The surface covered by this nanobody (VHH) was a mostly helical patch of an XRE family transcriptional regulator from Halomonas, where aliphatic side chains and exposed backbone lay beside charged residues. All structures and effects on binding were computed with a model, and none was measured.

Target sequence: MSTARSYANAEMTDPPRSCPDELDVRELEKRTRLMRIIIRLIAVSELGSREIARRAGLPVQKVSDLLAGRLEHLNVDELYVLRRTLETEAPLH

Starting nanobody: EVQLVESGGGLVQAGGSLRLSCVASGIGASVYAMAWYRQPPGNERDWVATIVGKLIVYADSVKGRFTVSRDNAKNTLYLQMNSLEPEDTATYYCWDILKDIWGQGTLVTVSS

Residues were numbered sequentially along each chain, without an antibody scheme. At the start, the binder's CDR3 lay against target Arg36, Ile39 and Arg40, and CDR1 met target Ala43. CDR2 spanned target Ile39, Ile42, Ala43, Gly48 and Leu67, while the framework reached target Ala68. This nanobody was the first working design.

Applied to this binder, Leu98Asp in CDR3 was predicted to be detrimental to binding. The leucine had rested against target Arg36, Ile39 and Arg40. Aspartate kept only Arg40, forming a salt bridge, and the backbone hydrogen bond from binder Ile97 to target Arg36 disappeared. The charge pair apparently could not repay these losses.

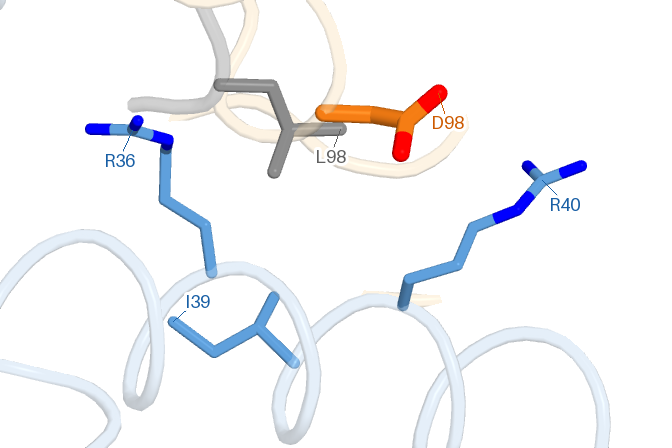
Leu98Asp, with the old side chain in gray, the new one in orange, and target Arg36, Ile39 and Arg40 in blue. Throughout, dashed lines are the polar contacts of just the one model drawn; the text follows the consensus of the predictions, so the two can differ.

For predicted binding, Tyr32Phe + Leu98Ala was strongly detrimental, and the model could not place the binder reliably. The pair removed the CDR1 hydroxyl that had bonded to the backbone of target Ala43, along with most of the leucine side chain. Their separate costs could not be distinguished here.

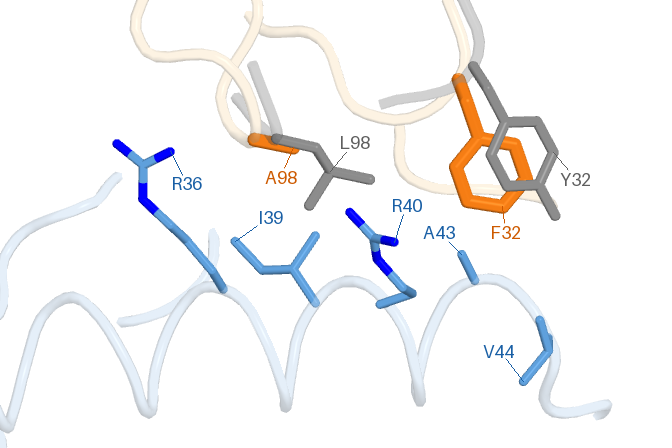
Tyr32Phe + Leu98Ala beside target Arg36, Ile39, Arg40 and Ala43.

The modelled interface after Leu98Trp was far less stable, with no dependable pose. Tryptophan kept the position hydrophobic, but its broad, rigid rings may not have fitted where leucine had lain among target Arg36, Ile39 and Arg40.

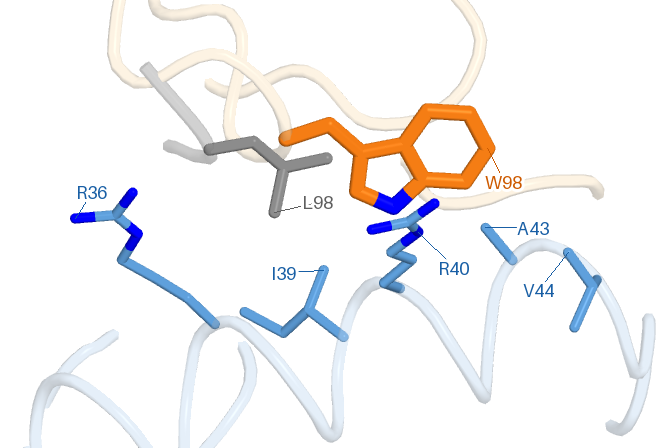
Leu98Trp with target Arg36, Ile39, Arg40, Ala43 and Val44.

With Leu55Tyr + Asp100Asn, the complex was expected to form much less readily. Binder Leu55 in CDR2 had contacted target Gly48 and Leu67, and Asp100 in CDR3 had made a salt bridge with target Arg36. The variant added bulk at one site and removed charge at the other, but its structure was too uncertain to show which mattered.

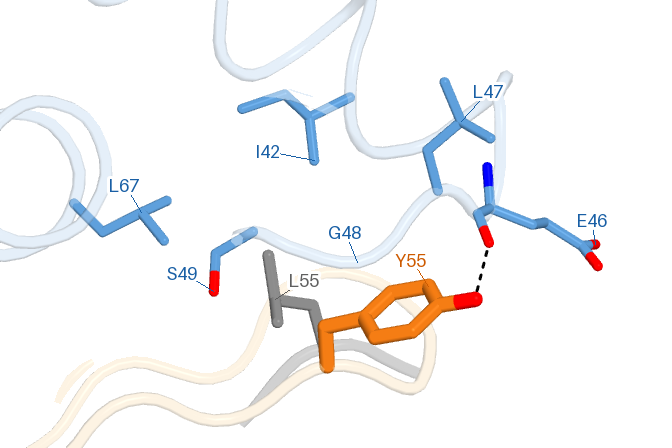
Leu55Tyr near target Ile42, Glu46, Gly48 and Leu67.

Applied to CDR2, Thr50Ala + Leu55Ile was predicted to be neutral. Alanine lost the threonine's hydrogen bond to the backbone of target Leu67 and only grazed that residue, while isoleucine kept target Gly48 and Leu67 and added Ser49. The binder shifted, its Tyr32 leaving target Ala43, its Val52 reaching target Leu67, and its Lys54 bonding to the backbone of target Glu46. Gains and losses seemed to cancel, and the pair was not kept.

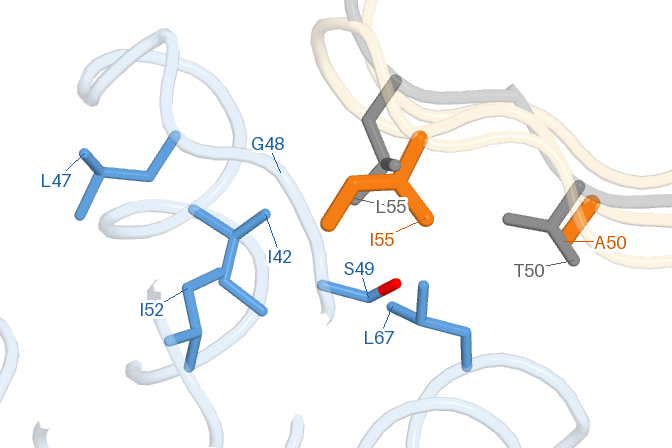
Thr50Ala + Leu55Ile with target Gly48, Ser49 and Leu67.

For computed binding, Tyr32Phe + Val57Phe was detrimental. Binder Phe32 still touched target Ala43 but lacked the hydrogen bond. In CDR2, Phe57 retained the valine's contact with target Leu67 and added Ser49, while binder Leu55 traded target Leu67 for Glu46 and Leu47. The ring at 57 may have crowded Leu55 off a useful hydrophobic partner, although neither mutation was isolated here.

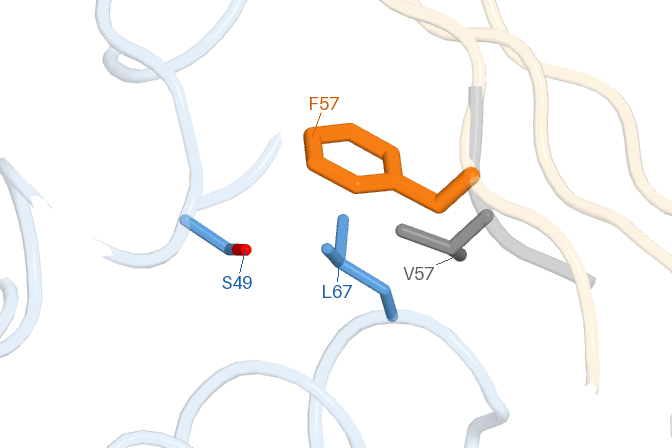
Val57Phe beside target Ser49 and Leu67.

After Leu98Tyr, the interface was predicted to be far less stable. No trustworthy arrangement emerged, but the resemblance to the tryptophan result suggested that the site around target Ile39 accommodated a branched aliphatic chain better than a ring.

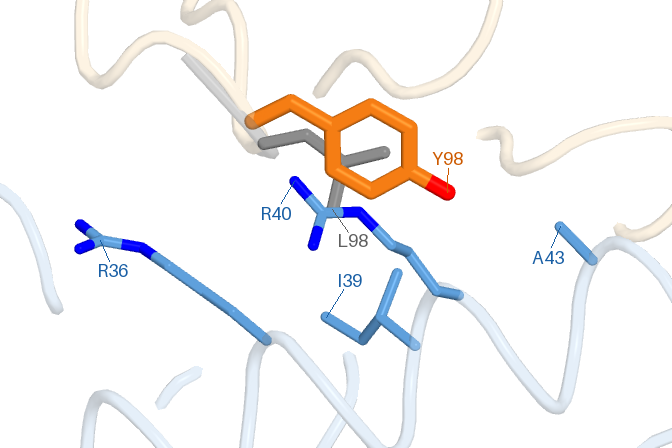
Leu98Tyr with target Arg36, Ile39, Arg40 and Ala43.

With Val57Tyr, the complex was expected to form less readily. Valine had leaned on target Leu67, and a large aromatic group was possibly awkward there, though the pose was too doubtful for contacts to explain the result.

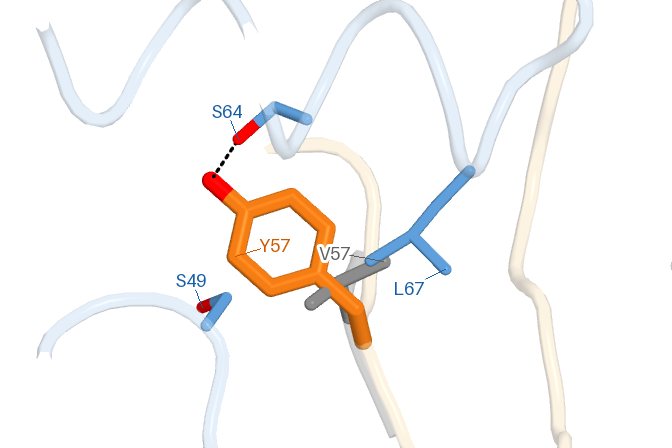
Val57Tyr near target Ser49, Ser64 and Leu67.

In CDR2, Val52Ile was predicted to be detrimental to binding. Valine had nestled against target Ile39, Ile42 and Ala43, whereas isoleucine lost Ile42 despite its extra carbon. This hydrophobic spot seemed closely matched to the smaller residue.

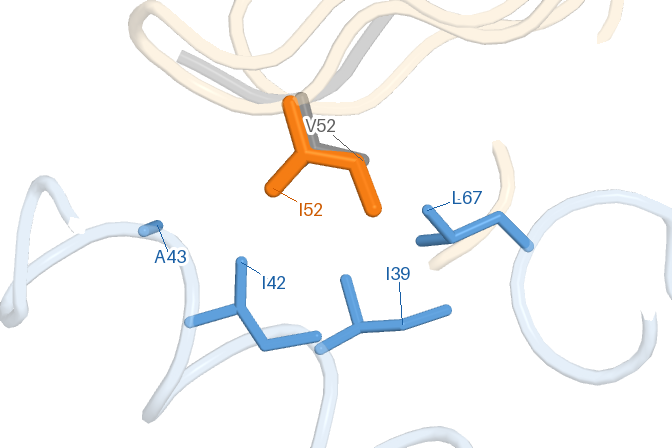
Val52Ile among target Ile39, Ile42, Ala43 and Leu67.

For predicted binding, Val57Gln was beneficial. Glutamine preserved the contact with target Leu67 and also reached target Ser64, making a hydrogen bond. Its slim, flexible chain and polar tip probably suited this boundary between nonpolar and polar surface better than the rings had. Val57Gln entered the working design.

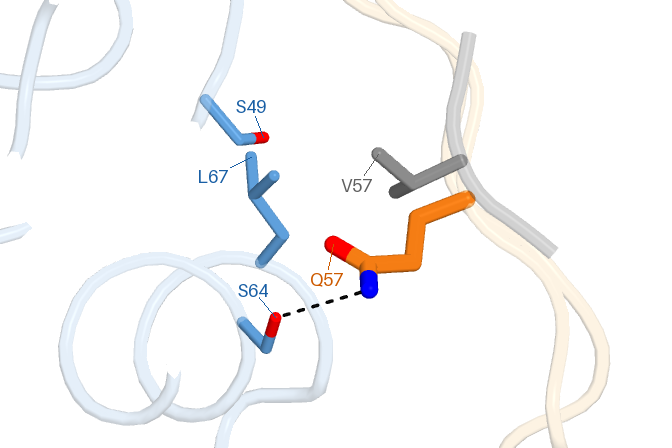
Val57Gln near target Ser49, Ser64 and Leu67.

The modelled interface after Ala33Phe + Leu98Phe was far less stable than that of the new working design, and the binder's position was unresolved. Binder Ala33 in CDR1 had only brushed target Ile39, which binder Leu98 also contacted. Two rings may have overfilled that space.

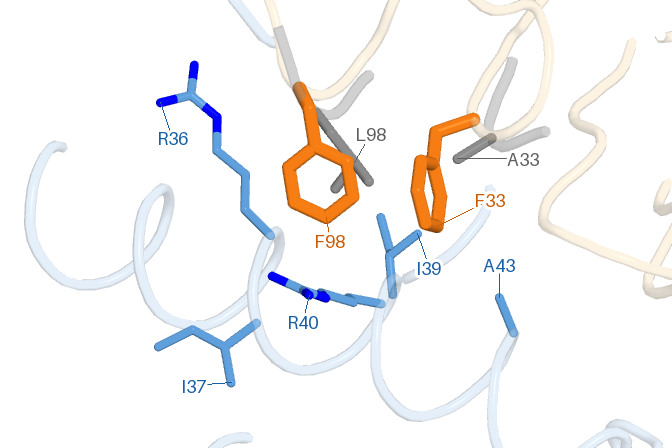
Ala33Phe + Leu98Phe around target Arg36, Ile39, Arg40 and Ala43.

With Lys54Pro in CDR2, the complex was expected to form less readily. In the working design, the lysine made a salt bridge with target Glu46. Proline touched that residue without pairing its charge, and binder Leu98 lost contact with target Arg36. The missing charge, or a stiffened loop, could have been responsible.

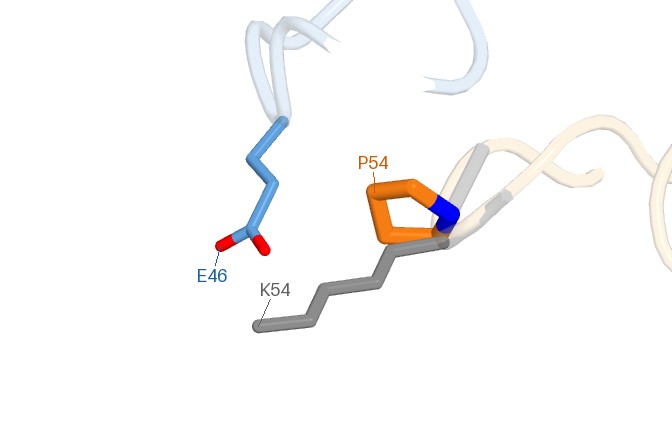
Lys54Pro beside target Glu46.

Applied alone to the working design, Leu55Tyr was predicted to be highly detrimental and gave no reliable pose. The space that leucine had occupied by target Gly48 and Leu67 was perhaps too tight for tyrosine. This mutation might therefore have sufficed to explain the earlier result with Asp100Asn.

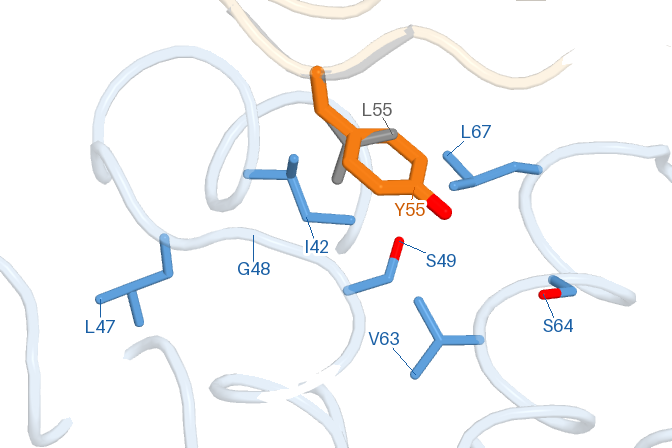
Leu55Tyr laid onto the earlier design's pose, with target Ile42, Gly48, Ser64 and Leu67.

For computed binding, Tyr32Phe alone was neutral. In this working design the tyrosine already lacked its hydrogen bond to target Ala43, and either ring simply rested on that residue. The hydroxyl appeared dispensable here, and the mutation was not carried forward.

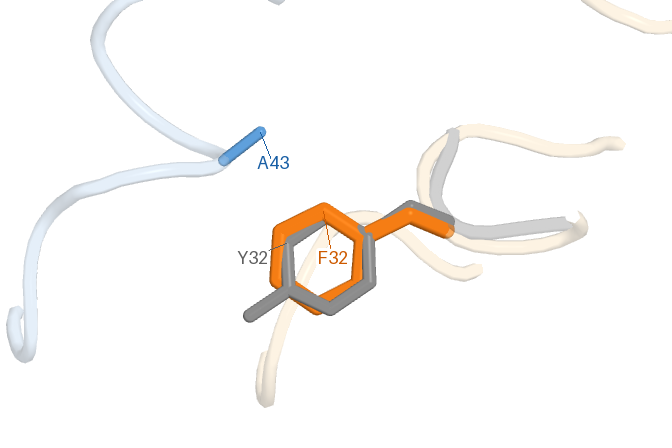
Tyr32Phe beside target Ala43.

The interface after Tyr32Leu + Asp100Asn was, in the model, plausibly more stable. Binder Leu32 maintained the contact with target Ala43. Binder Asn100 stayed against target Arg36 and replaced the salt bridge with hydrogen bonds to both Arg36 and target Glu11. A neutral amide may have suited these oppositely charged neighbors better than a carboxylate, but neither mutation could be credited alone. Both joined the working design.

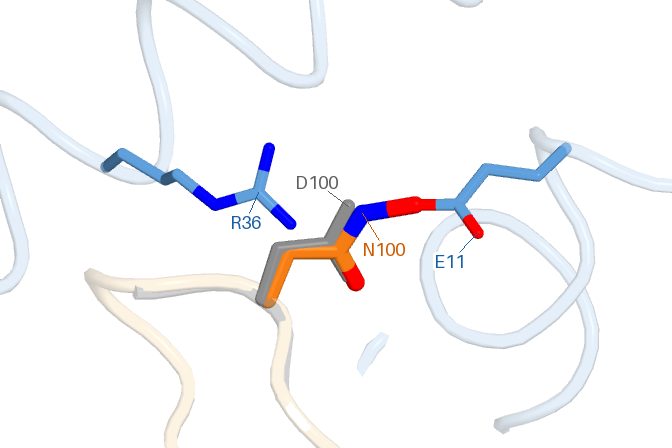
Asp100Asn with target Glu11 and Arg36.

With Gly53Leu + Leu98Phe, the complex was expected to form much less readily, and its geometry was uncertain. Binder Gly53 in CDR2 had scarcely met target Ala43. A side chain there could have strained the loop, while the ring at 98 again replaced the leucine lying on target Ile39. Either could have contributed.

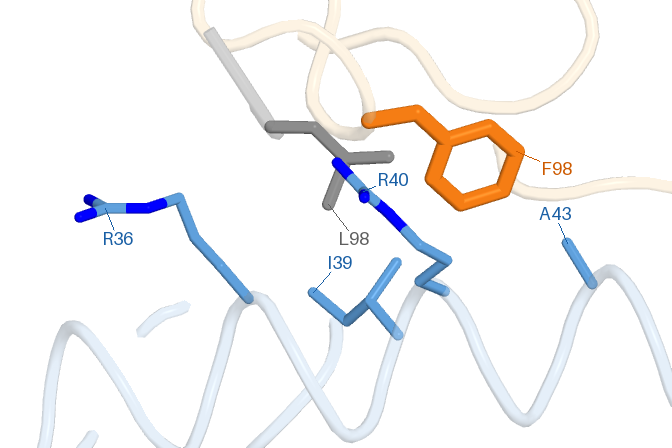
Leu98Phe with target Arg36, Ile39, Arg40 and Ala43.

The best design overall carried Tyr32Leu + Val57Gln + Asp100Asn. Its interface was modelled with confidence, and its predicted binding was far better than at the start.

Final sequence: EVQLVESGGGLVQAGGSLRLSCVASGIGASVLAMAWYRQPPGNERDWVATIVGKLIQYADSVKGRFTVSRDNAKNTLYLQMNSLEPEDTATYYCWDILKNIWGQGTLVTVSS

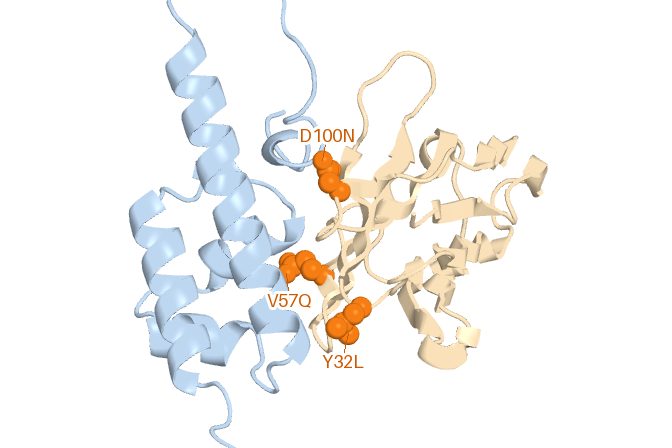
The whole final complex, with the target in pale blue, the binder in pale orange, and binder Leu32, Gln57 and Asn100 side chains as orange spheres.

The predictions favored an aliphatic core of closely matched size: binder Leu98 against target Arg36, Ile39 and Arg40, Val52 against target Ile39, Ile42 and Ala43, and Leu55 against target Ile42, Gly48 and Leu67. At binder position 32, either a ring or leucine covered target Ala43. Unmutated positions completed the final interface, with binder Ile97 on target Met35, Arg36 and Ile39, Trp47 on target Ala68, and Glu44, Trp95 and Trp102 along the target's N-terminal segment.

Around that core, the predictions favored polar side chains with specific partners: binder Gln57 for target Ser64, Lys54 for target Glu46 and, alongside Leu32, Asn100 for target Glu11 and Arg36. Binder Thr50 bonded to the backbone of target Leu67, though its loss was tolerated together with Leu55Ile. The changes to avoid were replacement of binder Leu98, aromatic rings at 55 or 57, isoleucine at 52 and proline at 54.